User: The target is the ribonuclease P protein component from Planctomycetota.

Target sequence: MPSSRFTFGAEDRLKGRTAFSEVHAGRTRRESGPLLLYALPNGLDRLRLGLSVGRRCGNAVRRNRLKRLLRETFRLNRGSWPVGYDLLVVVRPHEELSLAAYATHLESAIQRLDETWRKRSRKPTTPPTDDPSPPAA

Starting minibinder: QSFFEKYPQPGSPGERAYIFRKAKRRIKRELKKTGRKLNKKKYEELLVLVYDDIAWGDDNDEEIKELIEDLYKMQQ

Co-folded model of the target and the binder:
Amino acid sequence: MPSSRFTFGAEDRLKGRTAFSEVHAGRTRRESGPLLLYALPNGLDRLRLGLSVGRRCGNAVRRNRLKRLLRETFRLNRGSWPVGYDLLVVVRPHEELSLAAYATHLESAIQRLDETWRKRSRKPTTPPTDDPSPPAA
Amino acid sequence: QSFFEKYPQPGSPGERAYIFRKAKRRIKRELKKTGRKLNKKKYEELLVLVYDDIAWGDDNDEEIKELIEDLYKMQQ
């Protein structure tokens, strides 16, 4: 087994300004408590996480503490959440919550985002079928 | 007591050691650049935060500088 590698963290994060912009560009978002989540299907068998903790949330120490809490929450709970999304979590100013409370908010928003994307995927462009064409009715 | 006994981290011992050394090097560099001195408690707080950023592949020198400034102000 390769031991080189800090790949666990890297493969779990949403990378690049373009990927953040695409997720943020407002396709699908959901709120839960102080968290606003956006999701974009990524075609993978895992979740990738990006965090946006704005300067209104506090000074650098405060913002990095919030990032750490959310990363830990994600790490501890992602095994029970739907996979296949790049997630952007935008954190609004708030009083710090417990890890359990953050987990509840993330799960609620992620499950609703998953439901939305699943509904969208039920209306694909009609690909050619082995049958002639869809019924006229 | 070692850093990892106080702050358990996932990954193999080799992976943890690598991230730890990288965090310490980055912090040393940025402390030198800012000229700030942090007491033991504030240095440890900085180390925890920078370690986590590196582990997530999100290391950012500008943010380390901001962390140093904020932690320095807090010990004043």

Expert: All structures and binding changes here come from a computational model, not from measurement.

User: My colleague thinks that replacing three binder residues, A17E, K24E and K41E, weakens binding. Is that true?

Expert: No, predicted binding is stronger. The starting binder has no reliable placement on the target, and none of the new glutamates makes a lasting contact. Their negative charge may suit a site rich in arginine and lysine, though no single replacement can take the credit. This variant becomes the template, the best design so far, on which the next step builds.

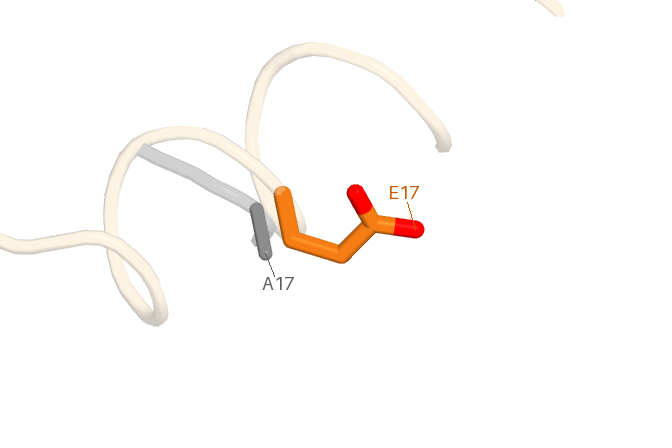
The binder's A17E, old side chain gray and new orange; target residues, blue in close-ups, are too distant to appear here. Each close-up shows one of several predicted models, with close polar atoms joined by dashes; the text counts only contacts that most of the models share.

User: In which direction does E66G move binding?

Expert: Sharply downward, in the prediction. Binder E66, in helix 3, forms salt bridges with target R55 and R63, and with glycine the binder has no dependable pose. Glycine removes those pairings and may also loosen the helix. The template stays.

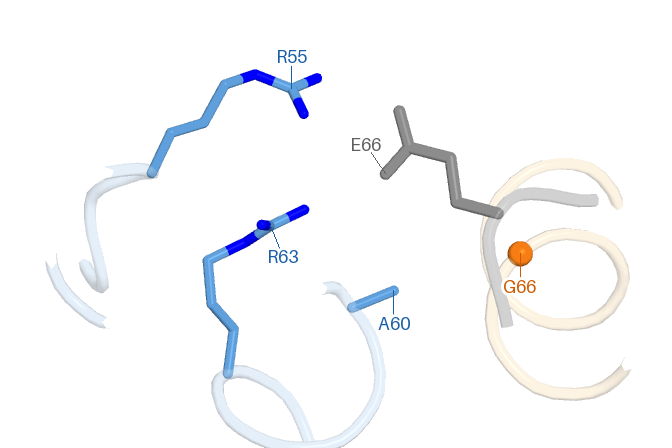
The binder's E66G with target R55, A60 and R63.

User: Should the combination of E15Q, E66R and L67D be avoided?

Expert: Yes, predicted binding drops steeply, and the placement becomes uncertain. Binder E15 has no stable contact to lose, but E66R puts a positive charge near target R55 and R63. L67D puts a carboxylate where leucine rests against target A60, V61 and N64. Either change could plausibly do harm, and none of the three is kept.

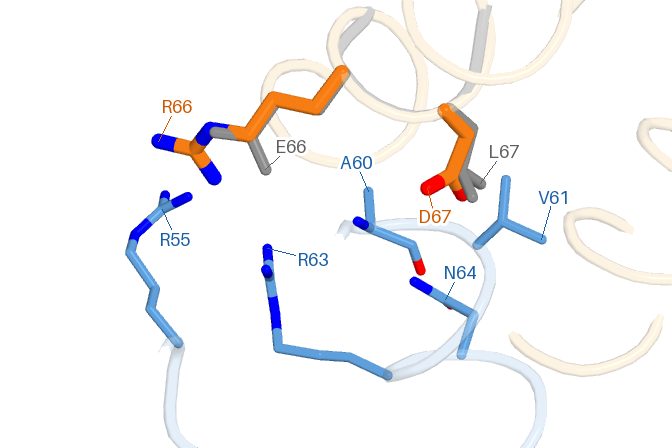
The binder's L67D and E66R, laid onto the earlier pose, with target R55, A60, V61, R63 and N64.

User: Can you tell me whether W56Y damages the interface?

Expert: Yes, binding is expected to suffer badly. Binder W56, in helix 2, lies against target R13, L49, R71 and F74, while the tyrosine variant finds no convincing pose. The smaller ring probably cannot cover this patch of hydrophobic groups and arginine side chains. The template keeps tryptophan.

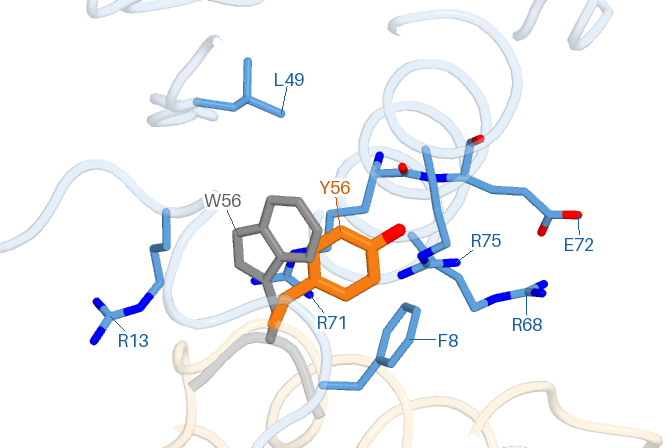
The binder's W56Y, laid onto the earlier pose, with target residues including F8, R13, L49 and R71.

User: Is the D53E variant a weaker or stronger partner?

Expert: Weaker, the prediction suggests, so it is set aside. Binder D53, in helix 2, pairs with target K67 and R71, and with glutamate the docking is uncertain. Since the charge is unchanged, the extra length may be what fits poorly.

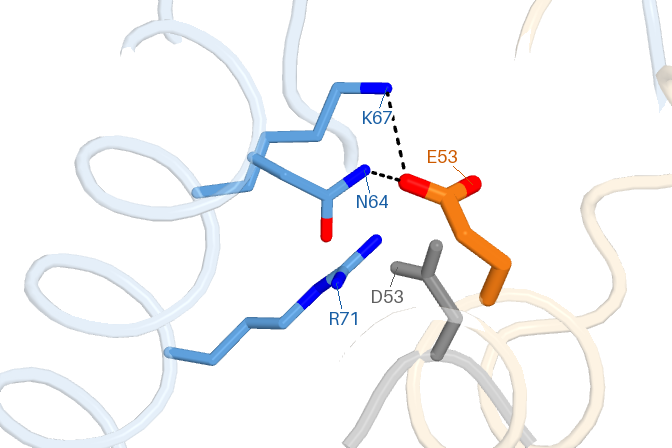
The binder's D53E with target N64, K67 and R71.

User: Is the Y18R variant a poorer binder than the template?

Expert: No, it is predicted to be better. Neither residue at this helix 1 position touches the target consistently. Elsewhere, binder P10 settles against target T7, and binder D58 loses a salt bridge to target R13. These contacts do not clearly explain the gain. Y18R joins the template.

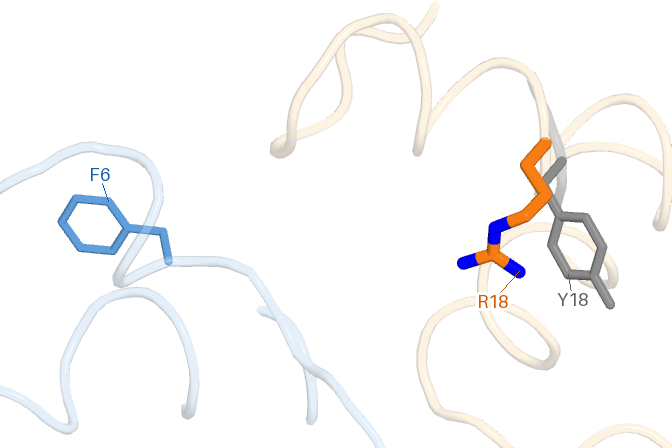
The binder's Y18R with target F6.

User: My colleague expects the next step, P10Y with A55W and G57D, to weaken binding. Do you agree?

Expert: Yes, modelled binding is far weaker. Binder loop position 10 trades target T7 for F8. At binder position 55, alanine only grazes F8, whereas tryptophan presses against it and makes a backbone hydrogen bond to target R13. G57D loses the binder glycine's backbone bond to R13.

Binder Y7 and D53 also gain contacts with target R68 and N64, respectively, so the contacts alone do not explain the drop. The loop may need glycine's flexibility, but this step does not isolate that. The template stands.

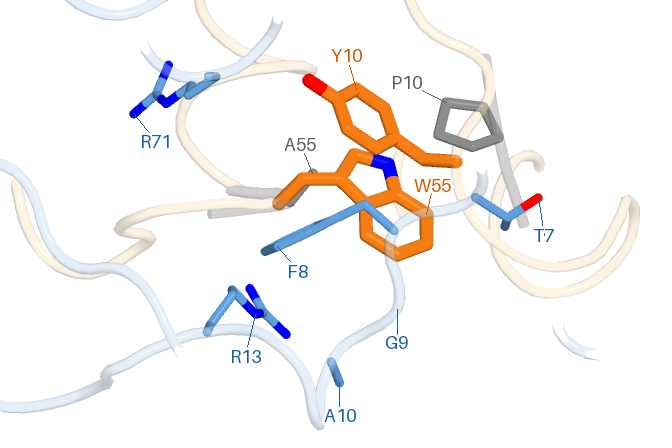
The binder's A55W and P10Y, with the old binder laid onto the new pose, near target residues including T7, F8 and R13.

User: Which way does binding go with D53N?

Expert: Strongly upward, in the prediction. The binder's aspartate forms salt bridges with target K67 and R71, while asparagine hydrogen-bonds to target N64 and R71. Binder W56 and G57 lose their contacts with target R13, and binder E63 loses its salt bridge to K67.

Asparagine is about the size of aspartate but can both donate and accept hydrogen bonds. Together with D53E, this suggests that a short, well-fitted polar group matters more here than charge. D53N enters the template.

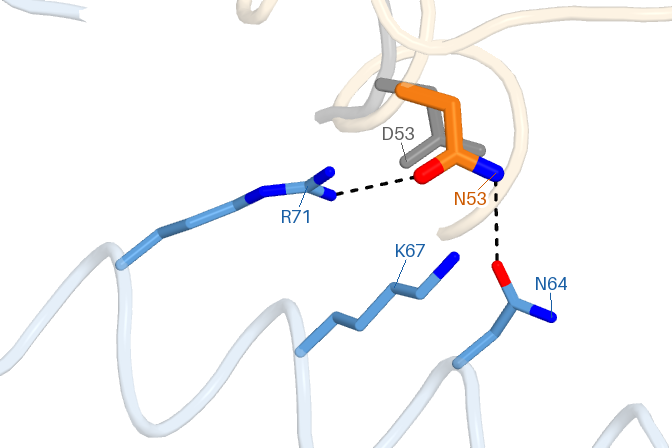
The binder's D53N with target N64, K67 and R71.

User: Is K40E a replacement to avoid?

Expert: Not necessarily; it is predicted to be neutral. Neither lysine nor glutamate at this helix 2 position holds a target contact, so extra negative charge does not seem to help automatically. The template keeps K40.

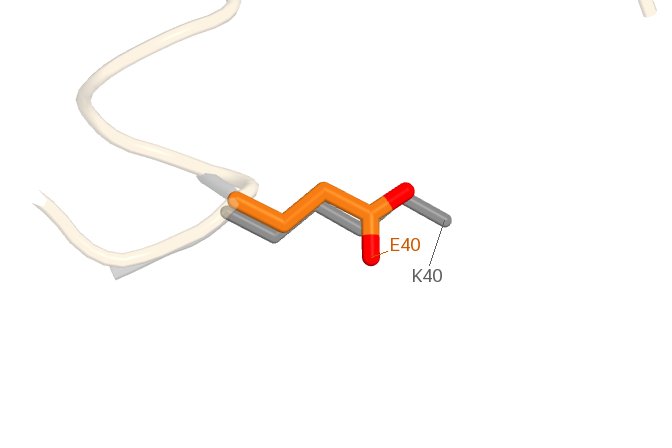
The binder's K40E, with no target residue near enough to draw.

User: Does E66L harm the interface?

Expert: No, binding is expected to hold. The salt bridges to target R55 and R63 disappear, and leucine only brushes target A60. Those bridges therefore look dispensable. The loss with E66G may instead reflect glycine's poor support for a helix, although that step uses an earlier template. E66 stays.

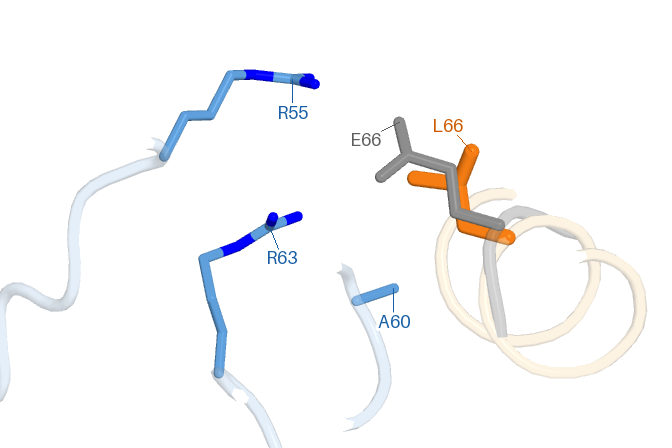
The binder's E66L with target R55, A60 and R63.

User: Does E63N make a weaker or stronger partner?

Expert: Apparently neither, as modelled. Binder E63, in helix 3, leans on target N64 and hydrogen-bonds to it. Asparagine retains only the hydrogen bond, which may be enough. The template is unchanged.

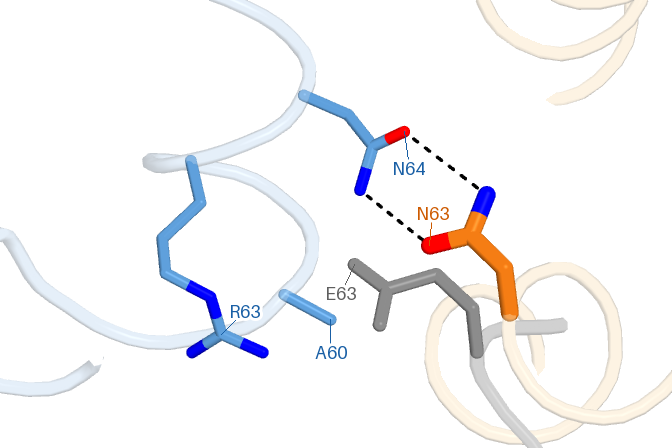
The binder's E63N with target A60, R63 and N64.

User: With E45W, D52Q and W56M together, is the binder poorer than the template?

Expert: Yes, far poorer by prediction, and it has no trustworthy pose. In the template's helix 2, E45 pairs with target R65, D52 lies against target R68 and pairs with R71, and W56 covers target F8, L49, R71 and F74. Two acids and the large ring go at once, so the blame cannot be divided. None is carried forward.

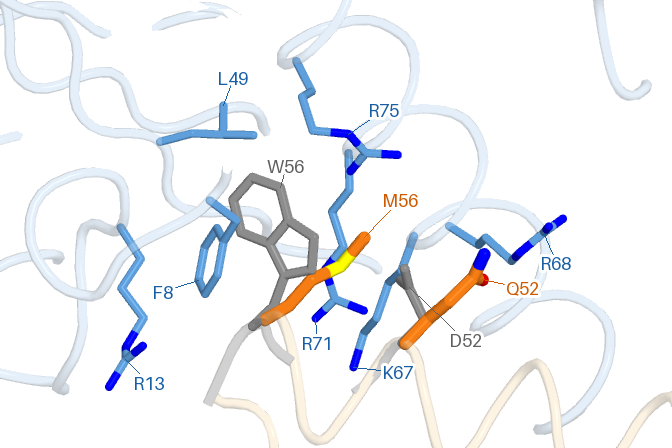
The binder's W56M and D52Q, laid onto the earlier pose, with target residues including F8, L49, R68 and R71.

User: My colleague suspects that the binder's L49F weakens binding. What is your opinion?

Expert: Predicted binding is comparable. The leucine, in helix 2, sits against target N64, R65 and R68, and phenylalanine also reaches V61. Binder A55 gains a backbone hydrogen bond to target R13, while binder E45 loses its salt bridge to R65. The gains and loss may cancel, and the template retains leucine.

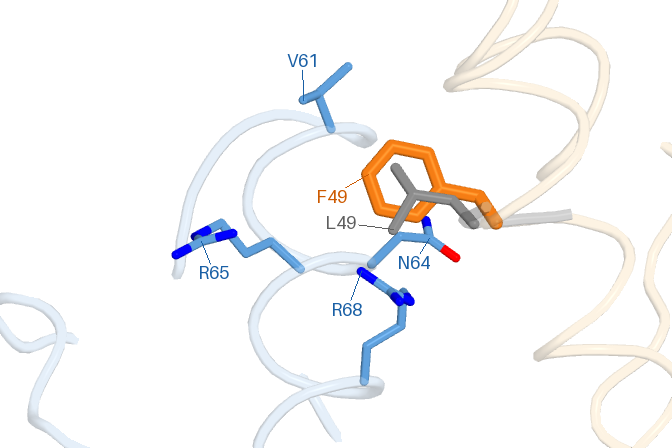
The binder's L49F with target V61, N64, R65 and R68.

User: What is the direction of any change with W56Q?

Expert: Downward: computed binding deteriorates greatly. Glutamine still meets target F8 and R71 and adds a backbone hydrogen bond to R13, but it no longer reaches target L49 or F74. Binder N53 also loses its bond to R71. As with W56Y, the broad tryptophan ring seems hard to replace, and it stays.

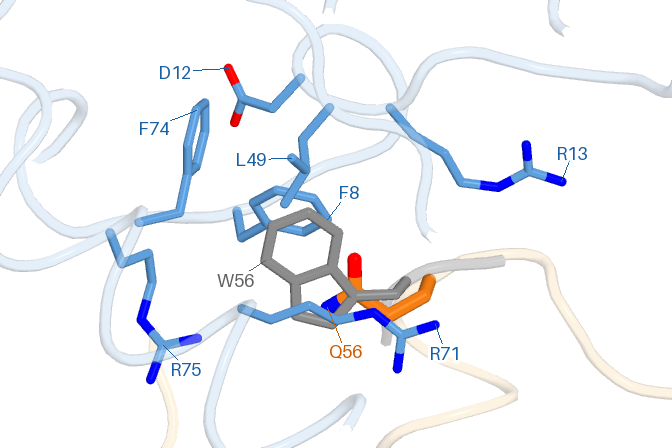
The binder's W56Q with target residues including F8, R13, L49, R71 and F74.

User: Should I steer clear of M74Y?

Expert: Not necessarily; the predicted effect is neutral. Both side chains rest on target V61 from the binder's helix 3, and tyrosine adds a hydrogen bond to target N59. That bond may do little more than replace one with water. The template keeps methionine.

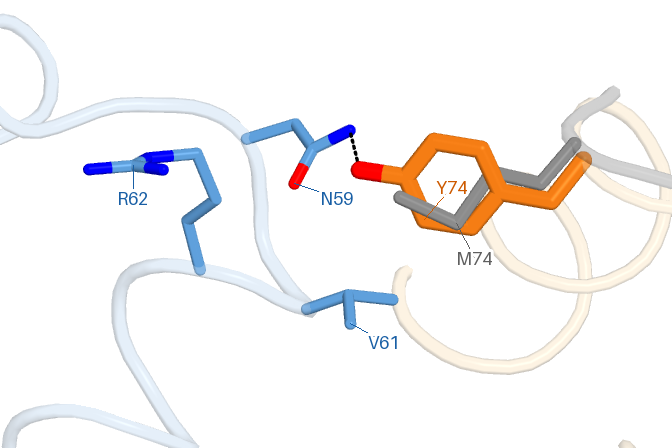
The binder's M74Y with target N59, V61 and R62.

User: Would E66Y damage the interface?

Expert: No, modelled binding holds. Tyrosine gives up the salt bridges to target R55 and R63 and only skims R55 and A60. Like leucine, it suggests that this template needs no acid here. It is not adopted.

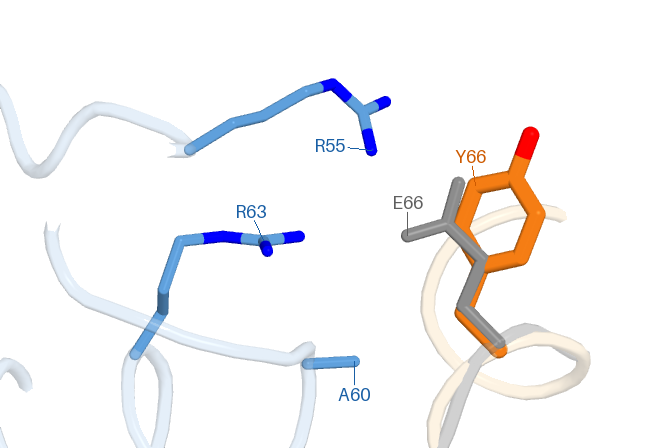
The binder's E66Y with target R55, A60 and R63.

User: Do P10E, W56Y and M74D give a weaker or stronger partner?

Expert: Weaker, it appears from the prediction. Binder E10 loses proline's contact with target T7 but gains a salt bridge to R75. Binder Y56 keeps target F8 and R71 and hydrogen-bonds to the R71 backbone, yet misses target L49 and F74. Binder D74 loses the contact with target V61. Reduced hydrophobic packing probably outweighs the new polar bonds, so the template remains.

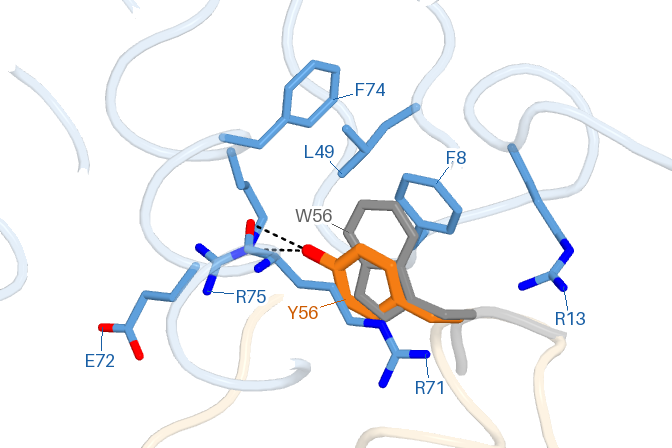
The binder's W56Y with target residues including F8, L49, R71 and F74.

User: Does a step with P10A, K40P and N53E give a poorer binder than the template?

Expert: Yes, a much poorer one is predicted, and it is dropped. Binder P10 touches target T7 and R75, whereas alanine scarcely reaches T7. Binder E53 still bonds to target N64 and gains a salt bridge to K67, but loses the bond to R71. Binder E45, V48 and D52 lose interactions with target R65, R68 and R71, respectively.

Binder position 40 has no lasting contact either way, but proline could distort helix 2. The longer side chain at 53 could also shift it, and this step cannot separate the causes.

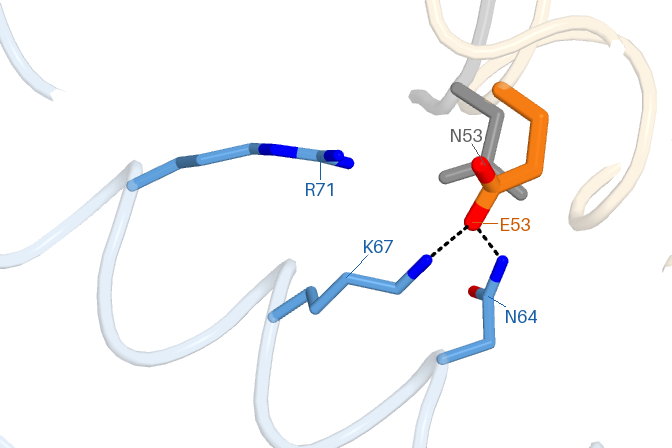
The binder's N53E with target N64, K67 and R71.

User: Which design is best overall, and what does this target want from a binder?

Expert: The best carries A17E, Y18R, K24E, K41E and D53N, and is predicted to bind far better than the start, with a confidently modelled interface.

Final sequence: QSFFEKYPQPGSPGERERIFRKAERRIKRELKKTGRKLNKEKYEELLVLVYDNIAWGDDNDEEIKELIEDLYKMQQ

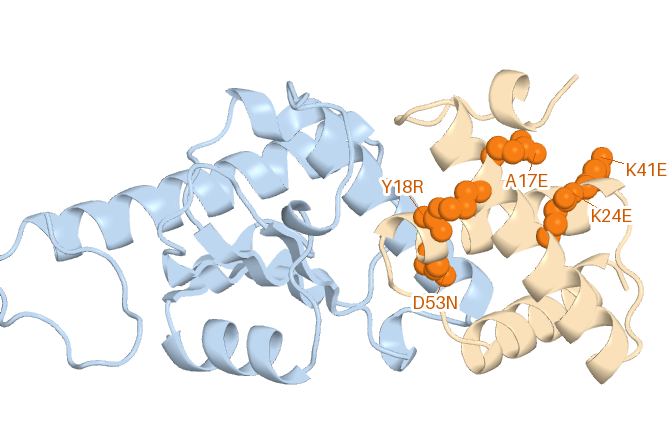
The whole final complex, target pale blue and binder pale orange, with side chains that differ from the start as orange spheres.

The predictions favor an interface centered on binder helix 2, with tryptophan at 56 covering target F8, L49, R71 and F74, and a short, neutral asparagine at 53 bonding to target N64 and R71. Around them, binder E45, D52 and D58 supply acids for target R65, K67 and R71. Binder V48 and L49 provide nonpolar packing along the same target helix, with phenylalanine tolerated at 49, and binder P10 rests on target T7 and R75.

In helix 3, the predictions favor hydrophobic side chains at 67, 71 and 74 around target V61, while binder D70 hydrogen-bonds to the backbone of target A60. There is latitude here: binder position 63 accepts asparagine, 66 leucine or tyrosine, and 74 tyrosine.

They disfavor smaller side chains at 56, glutamate at 53 and glycine at 66. Aspartate at 57, 67 or 74 and proline at 40 are suspect, though seen only in combinations. Negative charge seems to suit this basic site broadly, but at its center, shape and hydrogen bonding appear to matter more than an extra salt bridge.